A binder for this ADP ribosyltransferase domain-containing protein from Glycomyces terrestris had to cover a surface where exposed strand backbone and small hydrophobic side chains lie among charged groups. Covering such a surface takes water away from polar atoms, which then need new partners.

Target sequence: MSPMVTTAARPGGGSGGGGSGENADDWPGGGRYDRDDPGGRGGAPSSTAEAQANAEAKVDALAVGGAGADGGAGETASSPTRPRLTEEDKRALHYYSTTEGADKLNRFLRGVDRYDEAGARSVQAKADTVSVALSHLPKHPGETYRGADFSKLPHVLDQYQPGKVVTEAAFTSTSTDPKIADSFQYDGDTLFIITGENGSDISKYSDYPESEVLYDKGTDFLVEDRYTDPKTGQTVITMTEVS

Starting minibinder: MYEELREKLKALGAEFSKEYGINVTIDFEVDENGNFFISPKTDADISEEDTKEILSAGVAVLRATR

In silico complex, binder last:
Amino acid sequence: MSPMVTTAARPGGGSGGGGSGENADDWPGGGRYDRDDPGGRGGAPSSTAEAQANAEAKVDALAVGGAGADGGAGETASSPTRPRLTEEDKRALHYYSTTEGADKLNRFLRGVDRYDEAGARSVQAKADTVSVALSHLPKHPGETYRGADFSKLPHVLDQYQPGKVVTEAAFTSTSTDPKIADSFQYDGDTLFIITGENGSDISKYSDYPESEVLYDKGTDFLVEDRYTDPKTGQTVITMTEVS
Amino acid sequence: MYEELREKLKALGAEFSKEYGINVTIDFEVDENGNFFISPKTDADISEEDTKEILSAGVAVLRATR
């Protein structure tokens, strides 16, 4: 069900972070949102970019990738200088913005919902259409928030530890509005505070009045810090996109 | 699929071991949601800068194999 509720189910300014909701038994993933604290575990986000450049040189020297694989997004790398989407792009973003659309795609991507071969190709094609639409959108760099409920999946939550990189199989729904996140903190158990460069603002295409920033499926995040908020008991996890 | 990835991460760890003069491995796990988690494992403390270098190389390998 993550982002089955969508990042922005809750307000703080008109919309909330998405995330957990009532997960079905077959929902092993987290699901909702929020907040930054860089903590003190060292390493500013900009250090990640420098480390990446050095590491790519070493990987090239090893020749281990063999890699025609560009990082992630397919061949739609030509960016339009104008923010003009195709009608197919708009339909894909609108579909993702619905509760049903987000739930279906992300449950499939996490391996929770399974289909026969034809069904899997159909759902995968819709997910890929969303990824293509995101590649045509301007990027929204900065800090966003995502809440999640791991109460039924403590072992998944335990893997989010400082110094690890996680690759999220599903799309990552976030919100730009910290007031939304703060104002609608309910007794959820996990807040992600995500700083990134390649999220896209999809709020114009949403059925919900949300400040939703969407990261593509397969986005890599470095876990920077993890702590328990002593006032709420919430687990706070700060992450930075590895571009 | 994961066997090729494990082999490449092992080779990458061996290269970092030579460069840093300590034992470096790059751990890899997949959770129930299909999320990949990678982390360095070393037999001596390393700087955060070196940790990020190892992780970025690991991510590059992961991207090349998925």
């Amino acid at each position: 069900m993550s982002p089955m509720v969508t990042t922005a189910a809750r307000p703080g300014g008109g919309s909330g972070g998405g995330g957990s909701g009532e997960n079905a038994d077959d929902w092993p993933g987290g699901g909702r949102y929020d907040r930054d604290d860089p903590g003190g575990r060292g390493g500013a986000p900009s250090s990640t970019a420098e480390a990446q450049a050095n590491a790519e040189a070493k990987v090239d020297a090893l020749a281990v990738g063999g890699a025609g694989a560009d990082g992630g997004a397919g061949e739609t790398a030509s960016s339009p200088t104008r923010p003009r989407l195709t009608e197919e792009d708009k339909r894909a973003l609108h579909y993702y913005s619905t509760t049903e659309g987000a739930d279906k795609l992300n449950r499939f991507l996490r391996g929770v919902d399974r289909y026969d071969e034809a069904g899997a190709r159909s759902v995968q094609a819709k997910a890929d259409t969303v990824s293509v639409a995101l590649s045509h959108l301007p990027k929204h760099p900065g800090e966003t928030y995502r809440g999640a409920d791991f109460s039924k999946l403590p072992h998944v939550l335990d893997q989010y530890q400082p110094g690890k990189v996680v690759t999220e199989a599903a799309f990552t729904s976030t919100s730009t509005d910290p007031k939304i996140a703060d104002s609608f903190q309910y007794d959820g158990d996990t807040l992600f505070i995500i700083t990134g460069e390649n999220g896209s603002d999809i709020s114009k295409y949403s059925d919900y009045p949300e400040s939703e920033v969407l990261y593509d499926k397969g986005t890599d995040f470095l876990v920077e810090d993890r702590y328990t908020d002593p006032k709420t008991g919430q687990t706070v996890i700060t992450m930075t996109e590895v571009s | 699929m994961y066997e090729e990835l494990r082999e490449k991460l092992k080779a990458l760890g061996a290269e970092f071991s030579k460069e840093y003069g300590i034992n470096v491995t790059i751990d890899f796990e997949v959770d129930e949601n299909g999320n990949f988690f990678i982390s360095p494992k070393t037999d001596a403390d390393i700087s955060e800068e070196d940790t990020k270098e190892i992780l970025s190389a690991g991510v590059a390998v992961l991207r090349a194999t998925r």

All structures and outcomes described here were predicted by computation, and none was tested experimentally.

In the starting model, the binder's second strand paired with the target's backbone at Val165 and Thr167, while its second helix reached target Val165, Asp220 and Val242. Each variant was made from the best design so far, called the reference, and compared with it.

L12M/F37Y changed Leu12 in the first helix, which lay against target Leu62, and Phe37 in the second strand, which packed against target Gln159, Tyr160 and Val166. The calculation disfavored the pair and gave no reliable binding pose. The added hydroxyl may have been hard to accommodate, but the methionine could also have been responsible.

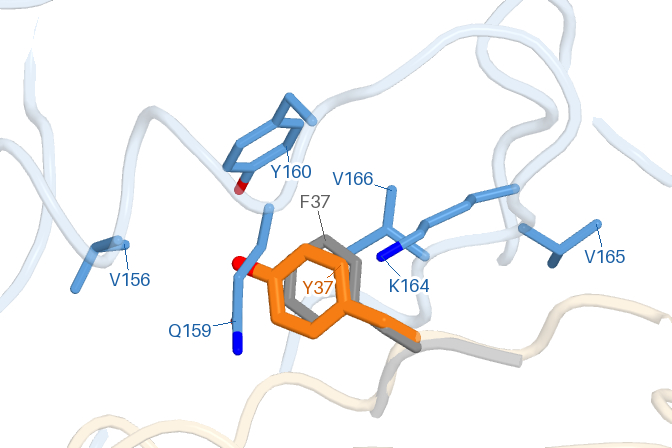
F37Y overlaid on the earlier pose near target Gln159, Tyr160 and Val166, with the old side chain gray, the new one orange and target residues blue. These views use one predicted model apiece and draw its polar contacts as dashes; the text goes by what most predictions agree on, which may be fewer bonds.

F36I/S56V altered Phe36, which made a backbone hydrogen bond to target Thr167 and packed against it, and Ser56 in the second helix, which touched target Gln52. This variant was strongly favored and became the reference. Ile36 kept the backbone bond without the packing, and Val56 reached target Ala55 as well as Gln52. Isoleucine's preference for strands and valine's added nonpolar surface were both plausible contributors, though neither was tested alone.

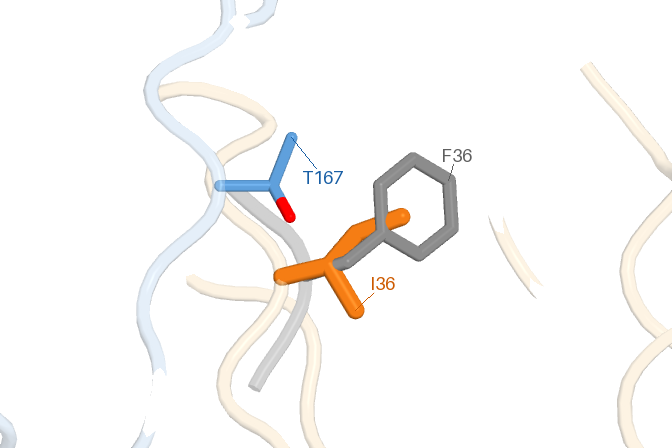
F36I beside target Thr167.

E29D shortened a first-strand glutamate that hydrogen-bonded to target Gln159. It was disfavored. Asp29 only grazed Gln159, and a new contact between binder Val56 and target Ala51 did not compensate. Since the charge was unchanged, the missing reach was the likely cause.

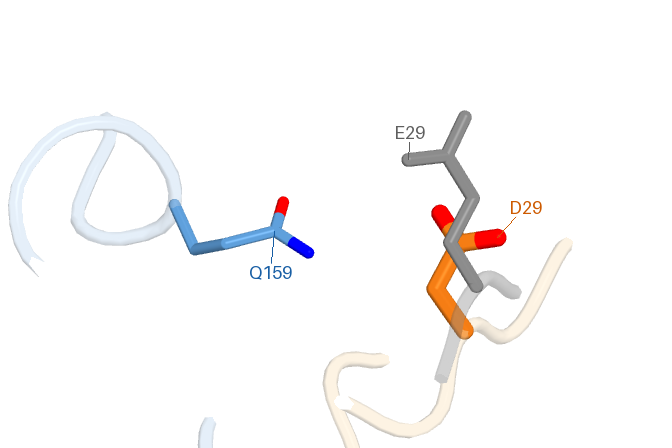
E29D beside target Gln159.

I36L/R63Y replaced Ile36, paired with target Thr167, and Arg63 in the second helix, which formed a salt bridge with target Asp220 and hydrogen bonds to the backbone of Val242 and Ser243. The calculation strongly disfavored the variant and could not place it with confidence. Tyrosine cannot reproduce arginine's charge or its several hydrogen-bond donors, a likely cost, although leucine's weaker strand preference may have added to it.

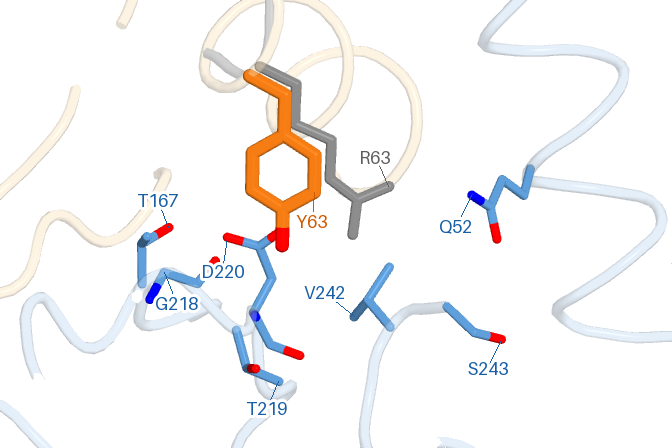
R63Y overlaid on the earlier pose near target Asp220, Val242 and Ser243.

A44K lengthened a loop residue that had no consistent contact with the target. The mutation was favored and carried into the reference. Lys44 hydrogen-bonded to the backbone of target Tyr33, and in a shifted pose binder Glu19 and Tyr20 made backbone bonds with target Arg32, with Glu19 adding a salt bridge. Engaging this glycine-rich stretch of the target may have helped, though such a segment is probably mobile.

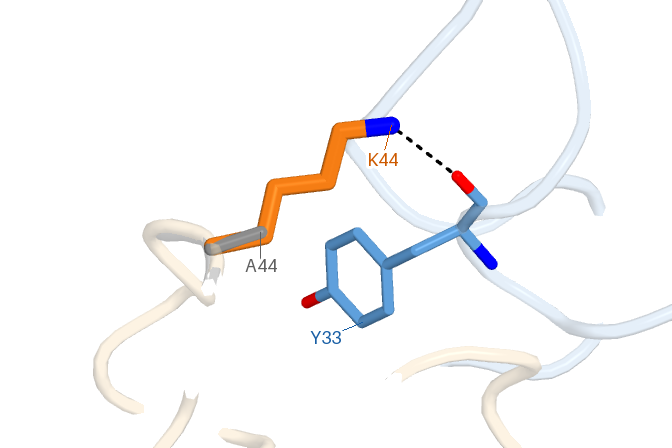
A44K near target Tyr33, with the old binder overlaid on the new pose.

E19Y/K44I changed Glu19 in the first helix, salt-bridged to target Arg32 and Lys58, and Lys44, bonded to the backbone of target Tyr33. The result was strongly disfavored. The pose moved, with Tyr19 packing against target Trp27, Arg32 and Lys58 and still hydrogen-bonding to Arg32, while Ile44 lay against target Arg35. The extra packing apparently could not replace the salt bridges and the lysine's hydrogen bond.

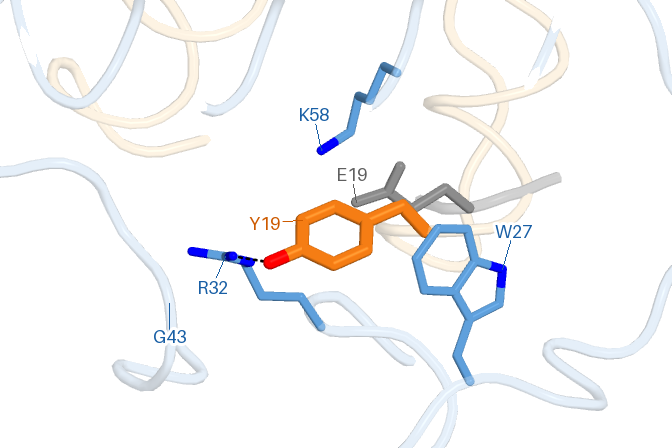
E19Y among target Trp27, Arg32 and Lys58.

L55Y/A57S mutated two residues of the second helix: Leu55, which rested on target Gly163 and Val165, and Ala57, which rested on target Ala55. These mutations were heavily disfavored, and no dependable pose emerged. Tyrosine may have been too bulky against the target strand, or serine may have weakened the helix and its nonpolar contact.

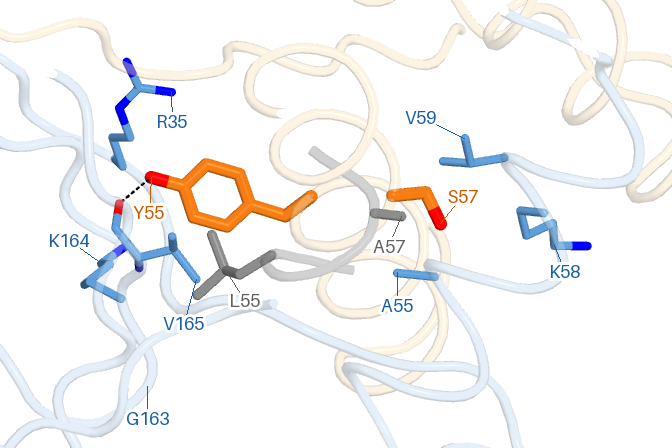
L55Y/A57S with target Gly163, Val165 and Ala55.

D45F/I46M changed neighboring loop residues, of which Asp45 just brushed target Tyr33 and Ile46 packed against it. The calculation disfavored this variant. Both new side chains made only marginal contact with Tyr33, and binder Lys44 lost its hydrogen bond there, although binder Ala64 gained a contact with target Val64. The loop seemed to have gained hydrophobic surface without finding anywhere to bury it.

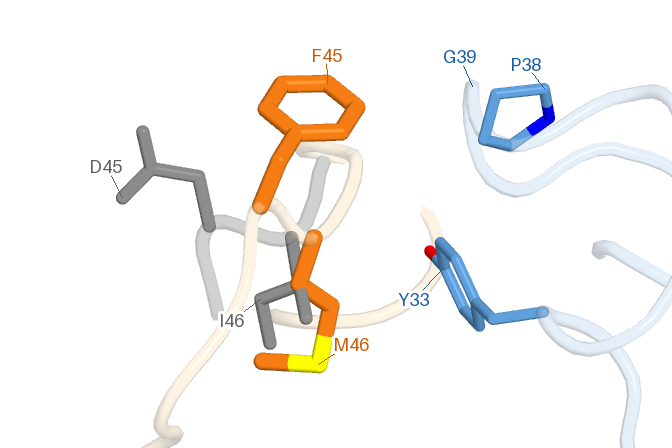
D45F/I46M near target Tyr33, Pro38 and Gly39.

D31A removed a carboxylate from the first strand, where it had scarcely touched target Val156. This mutation was favored, giving a new reference. Ala31 packed against Val156, and as the pose shifted binder Asn35 gained a hydrogen bond to target Tyr160. A methyl group probably suited the valine better than a charge did. Binder Glu19 and Tyr20 lost their bonds to target Arg32, suggesting that those were dispensable.

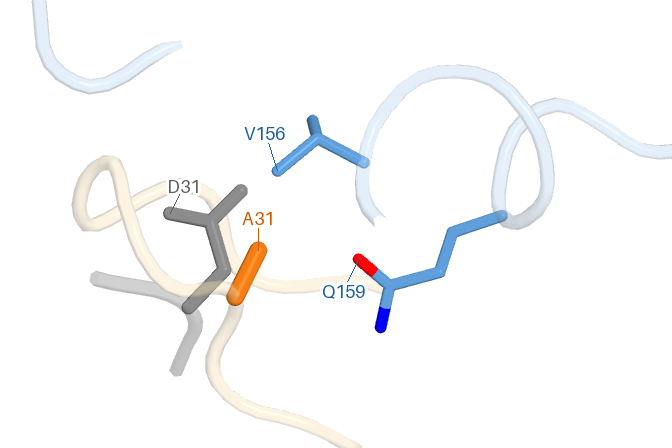
D31A beside target Val156 and Gln159.

N23T/N35E combined a mutation at Asn23, a loop residue with no stable target contact, with one at Asn35 in the second strand. Asn35 hydrogen-bonded to target Tyr160, Glu168 and the backbone of Ala169, and packed against Val166 and Glu168. The variant was strongly disfavored. Thr23 remained out of contact, while in an altered pose Glu35 formed a salt bridge with target Arg110 but sat close to the like charge of Glu168. Binder Phe37 also lost contact with target Lys164. Repulsion and the loss of the amide's hydrogen bonds were the likeliest causes, though Thr23 was not tested separately.

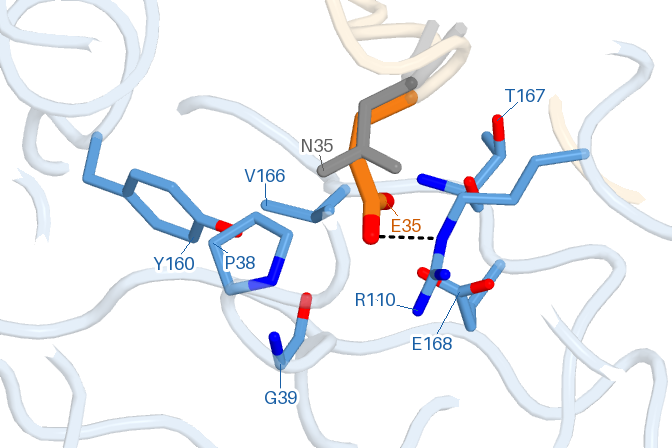
N35E near target Arg110, Tyr160 and Glu168.

N33D put a charge on a loop asparagine that packed against target Arg110 and Val156. The calculation disfavored it. The pose shifted, and Asp33 barely reached those residues or target Ala169, forming no salt bridge with the arginine. As at position 31, a carboxylate seemed poorly suited to the surroundings of Val156.

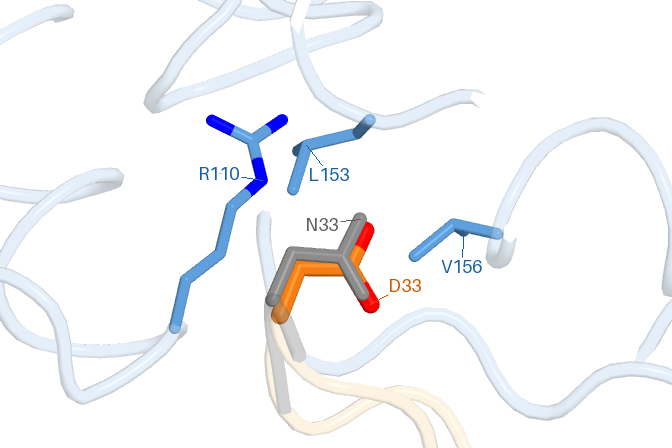
N33D near target Arg110, Leu153 and Val156.

A31L/I38S enlarged Ala31, which lay on target Val156, and shrank Ile38, which paired through its backbone with target Val165. The calculation showed no clear preference, so the reference stayed. Leu31 touched target Gln159 as well as Val156, Ser38 kept the backbone bond, and the bonds to target Arg32 returned in a shifted pose. Both mutations may have been tolerated, or a gain from one may have offset a loss from the other.

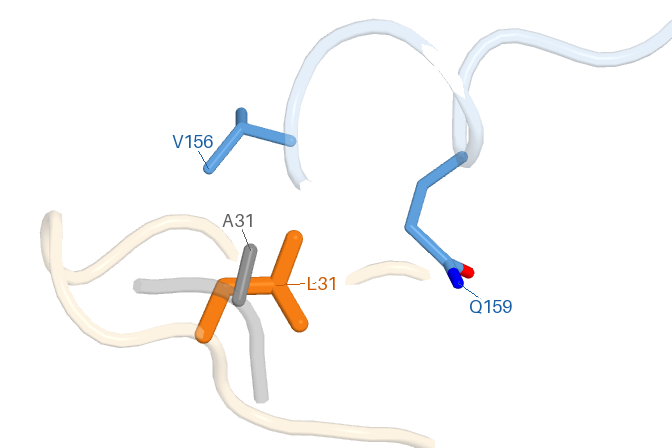
A31L beside target Val156 and Gln159.

S39L replaced a second-strand serine that packed against target Lys164. It was disfavored by the calculation. Leu39 still touched Lys164, though the pose moved. The contacts did not explain the result, but a larger nonpolar group beside a charged side chain may have fitted less well.

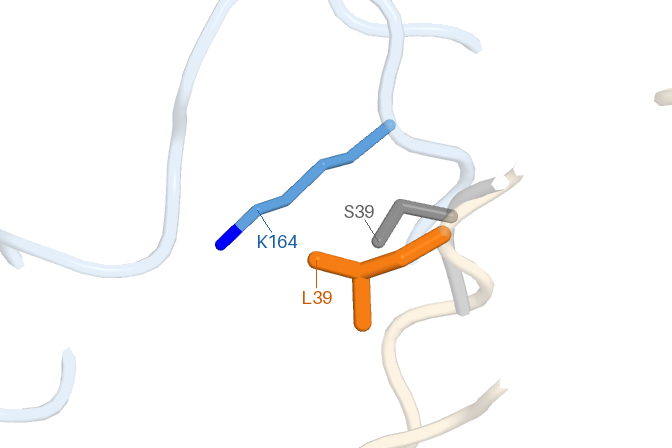
S39L beside target Lys164.

D43G removed the side chain of a loop residue with no lasting target contact. It was neither favored nor disfavored, and was not kept. Gly43 also stayed out of contact. In the shifted pose, binder Glu15 touched target Lys58 and binder Glu19 regained its bonds to target Arg32, again without evident benefit.

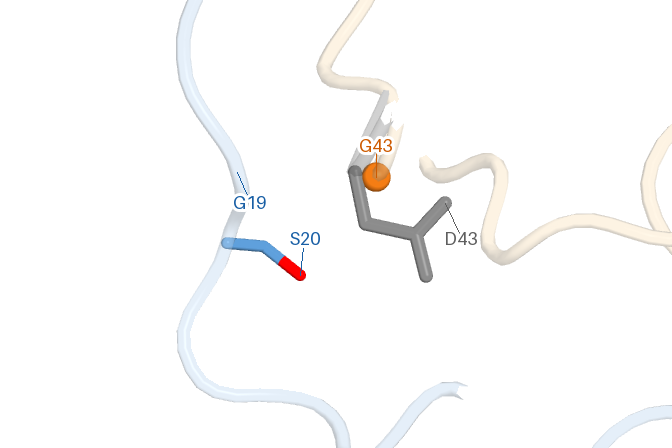
D43G near target Gly19 and Ser20, with the old binder overlaid on the new pose.

L62F introduced a ring in the second helix, where Leu62 packed against target Thr167. The calculation rated it about level with the reference, which was retained. Phe62 packed against the same threonine in a shifted pose, so more hydrophobic bulk appeared to offer little.

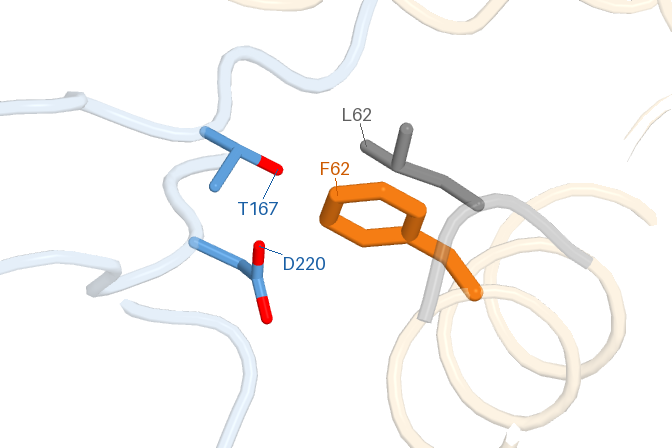
L62F near target Thr167 and Asp220.

N23S/L62N changed Asn23, still without a steady target contact, and Leu62, which lay against target Thr167. The pair was favored and became the reference. The pose shifted, Ser23 made no consistent contact, and Asn62 hydrogen-bonded to Thr167. An amide can satisfy a threonine hydroxyl as neither leucine nor phenylalanine can, which made it the likelier contributor, although an indirect effect of Ser23 could not be excluded.

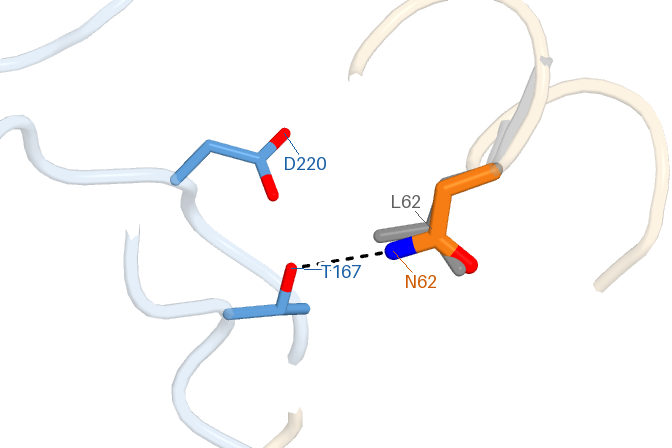
L62N near target Thr167 and Asp220, with the old binder overlaid on the new pose.

That variant was the best overall, carrying N23S/D31A/F36I/A44K/S56V/L62N. It was strongly favored over the starting design and had a confidently predicted interface. Lys44 and Val56 no longer made steady target contacts in this model, so their lasting contribution was uncertain.

Final sequence: MYEELREKLKALGAEFSKEYGISVTIDFEVAENGNIFISPKTDKDISEEDTKEILVAGVAVNRATR

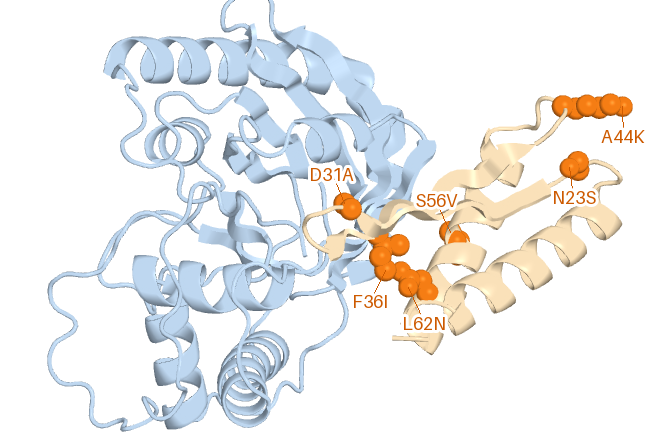
The final complex, with the target pale blue, the binder pale orange and side chains that differ from the start as orange spheres.

Overall, the predictions favored a binder that paired with target Val165 and Thr167 through the backbone of positions 38 and 36, with isoleucine at both in the best design. Nonpolar cover came from Phe37 on target Tyr160 and Val166, Leu55 and Val59 on target Val165, and a nonpolar residue at 31 on target Val156. Around this, the preferred polar groups were a glutamate at 29, long enough to reach target Gln159 and Lys164, and neutral amides at 33, 35 and probably 62. Binder Arg63 and Arg66 supplied positive charge for target Asp220 and donors for nearby backbone.

The predictions argued against carboxylates beside target Val156 or Glu168, and against leucine at 39. Less certainly, since these came in paired mutations, they also argued against tyrosine at 19, 37, 55 or 63 and added hydrophobic bulk in the loop at 44 to 46. Bonds to target Arg32 came and went without tracking the outcome, leaving the paired strand and its neighbors as the better-supported anchor.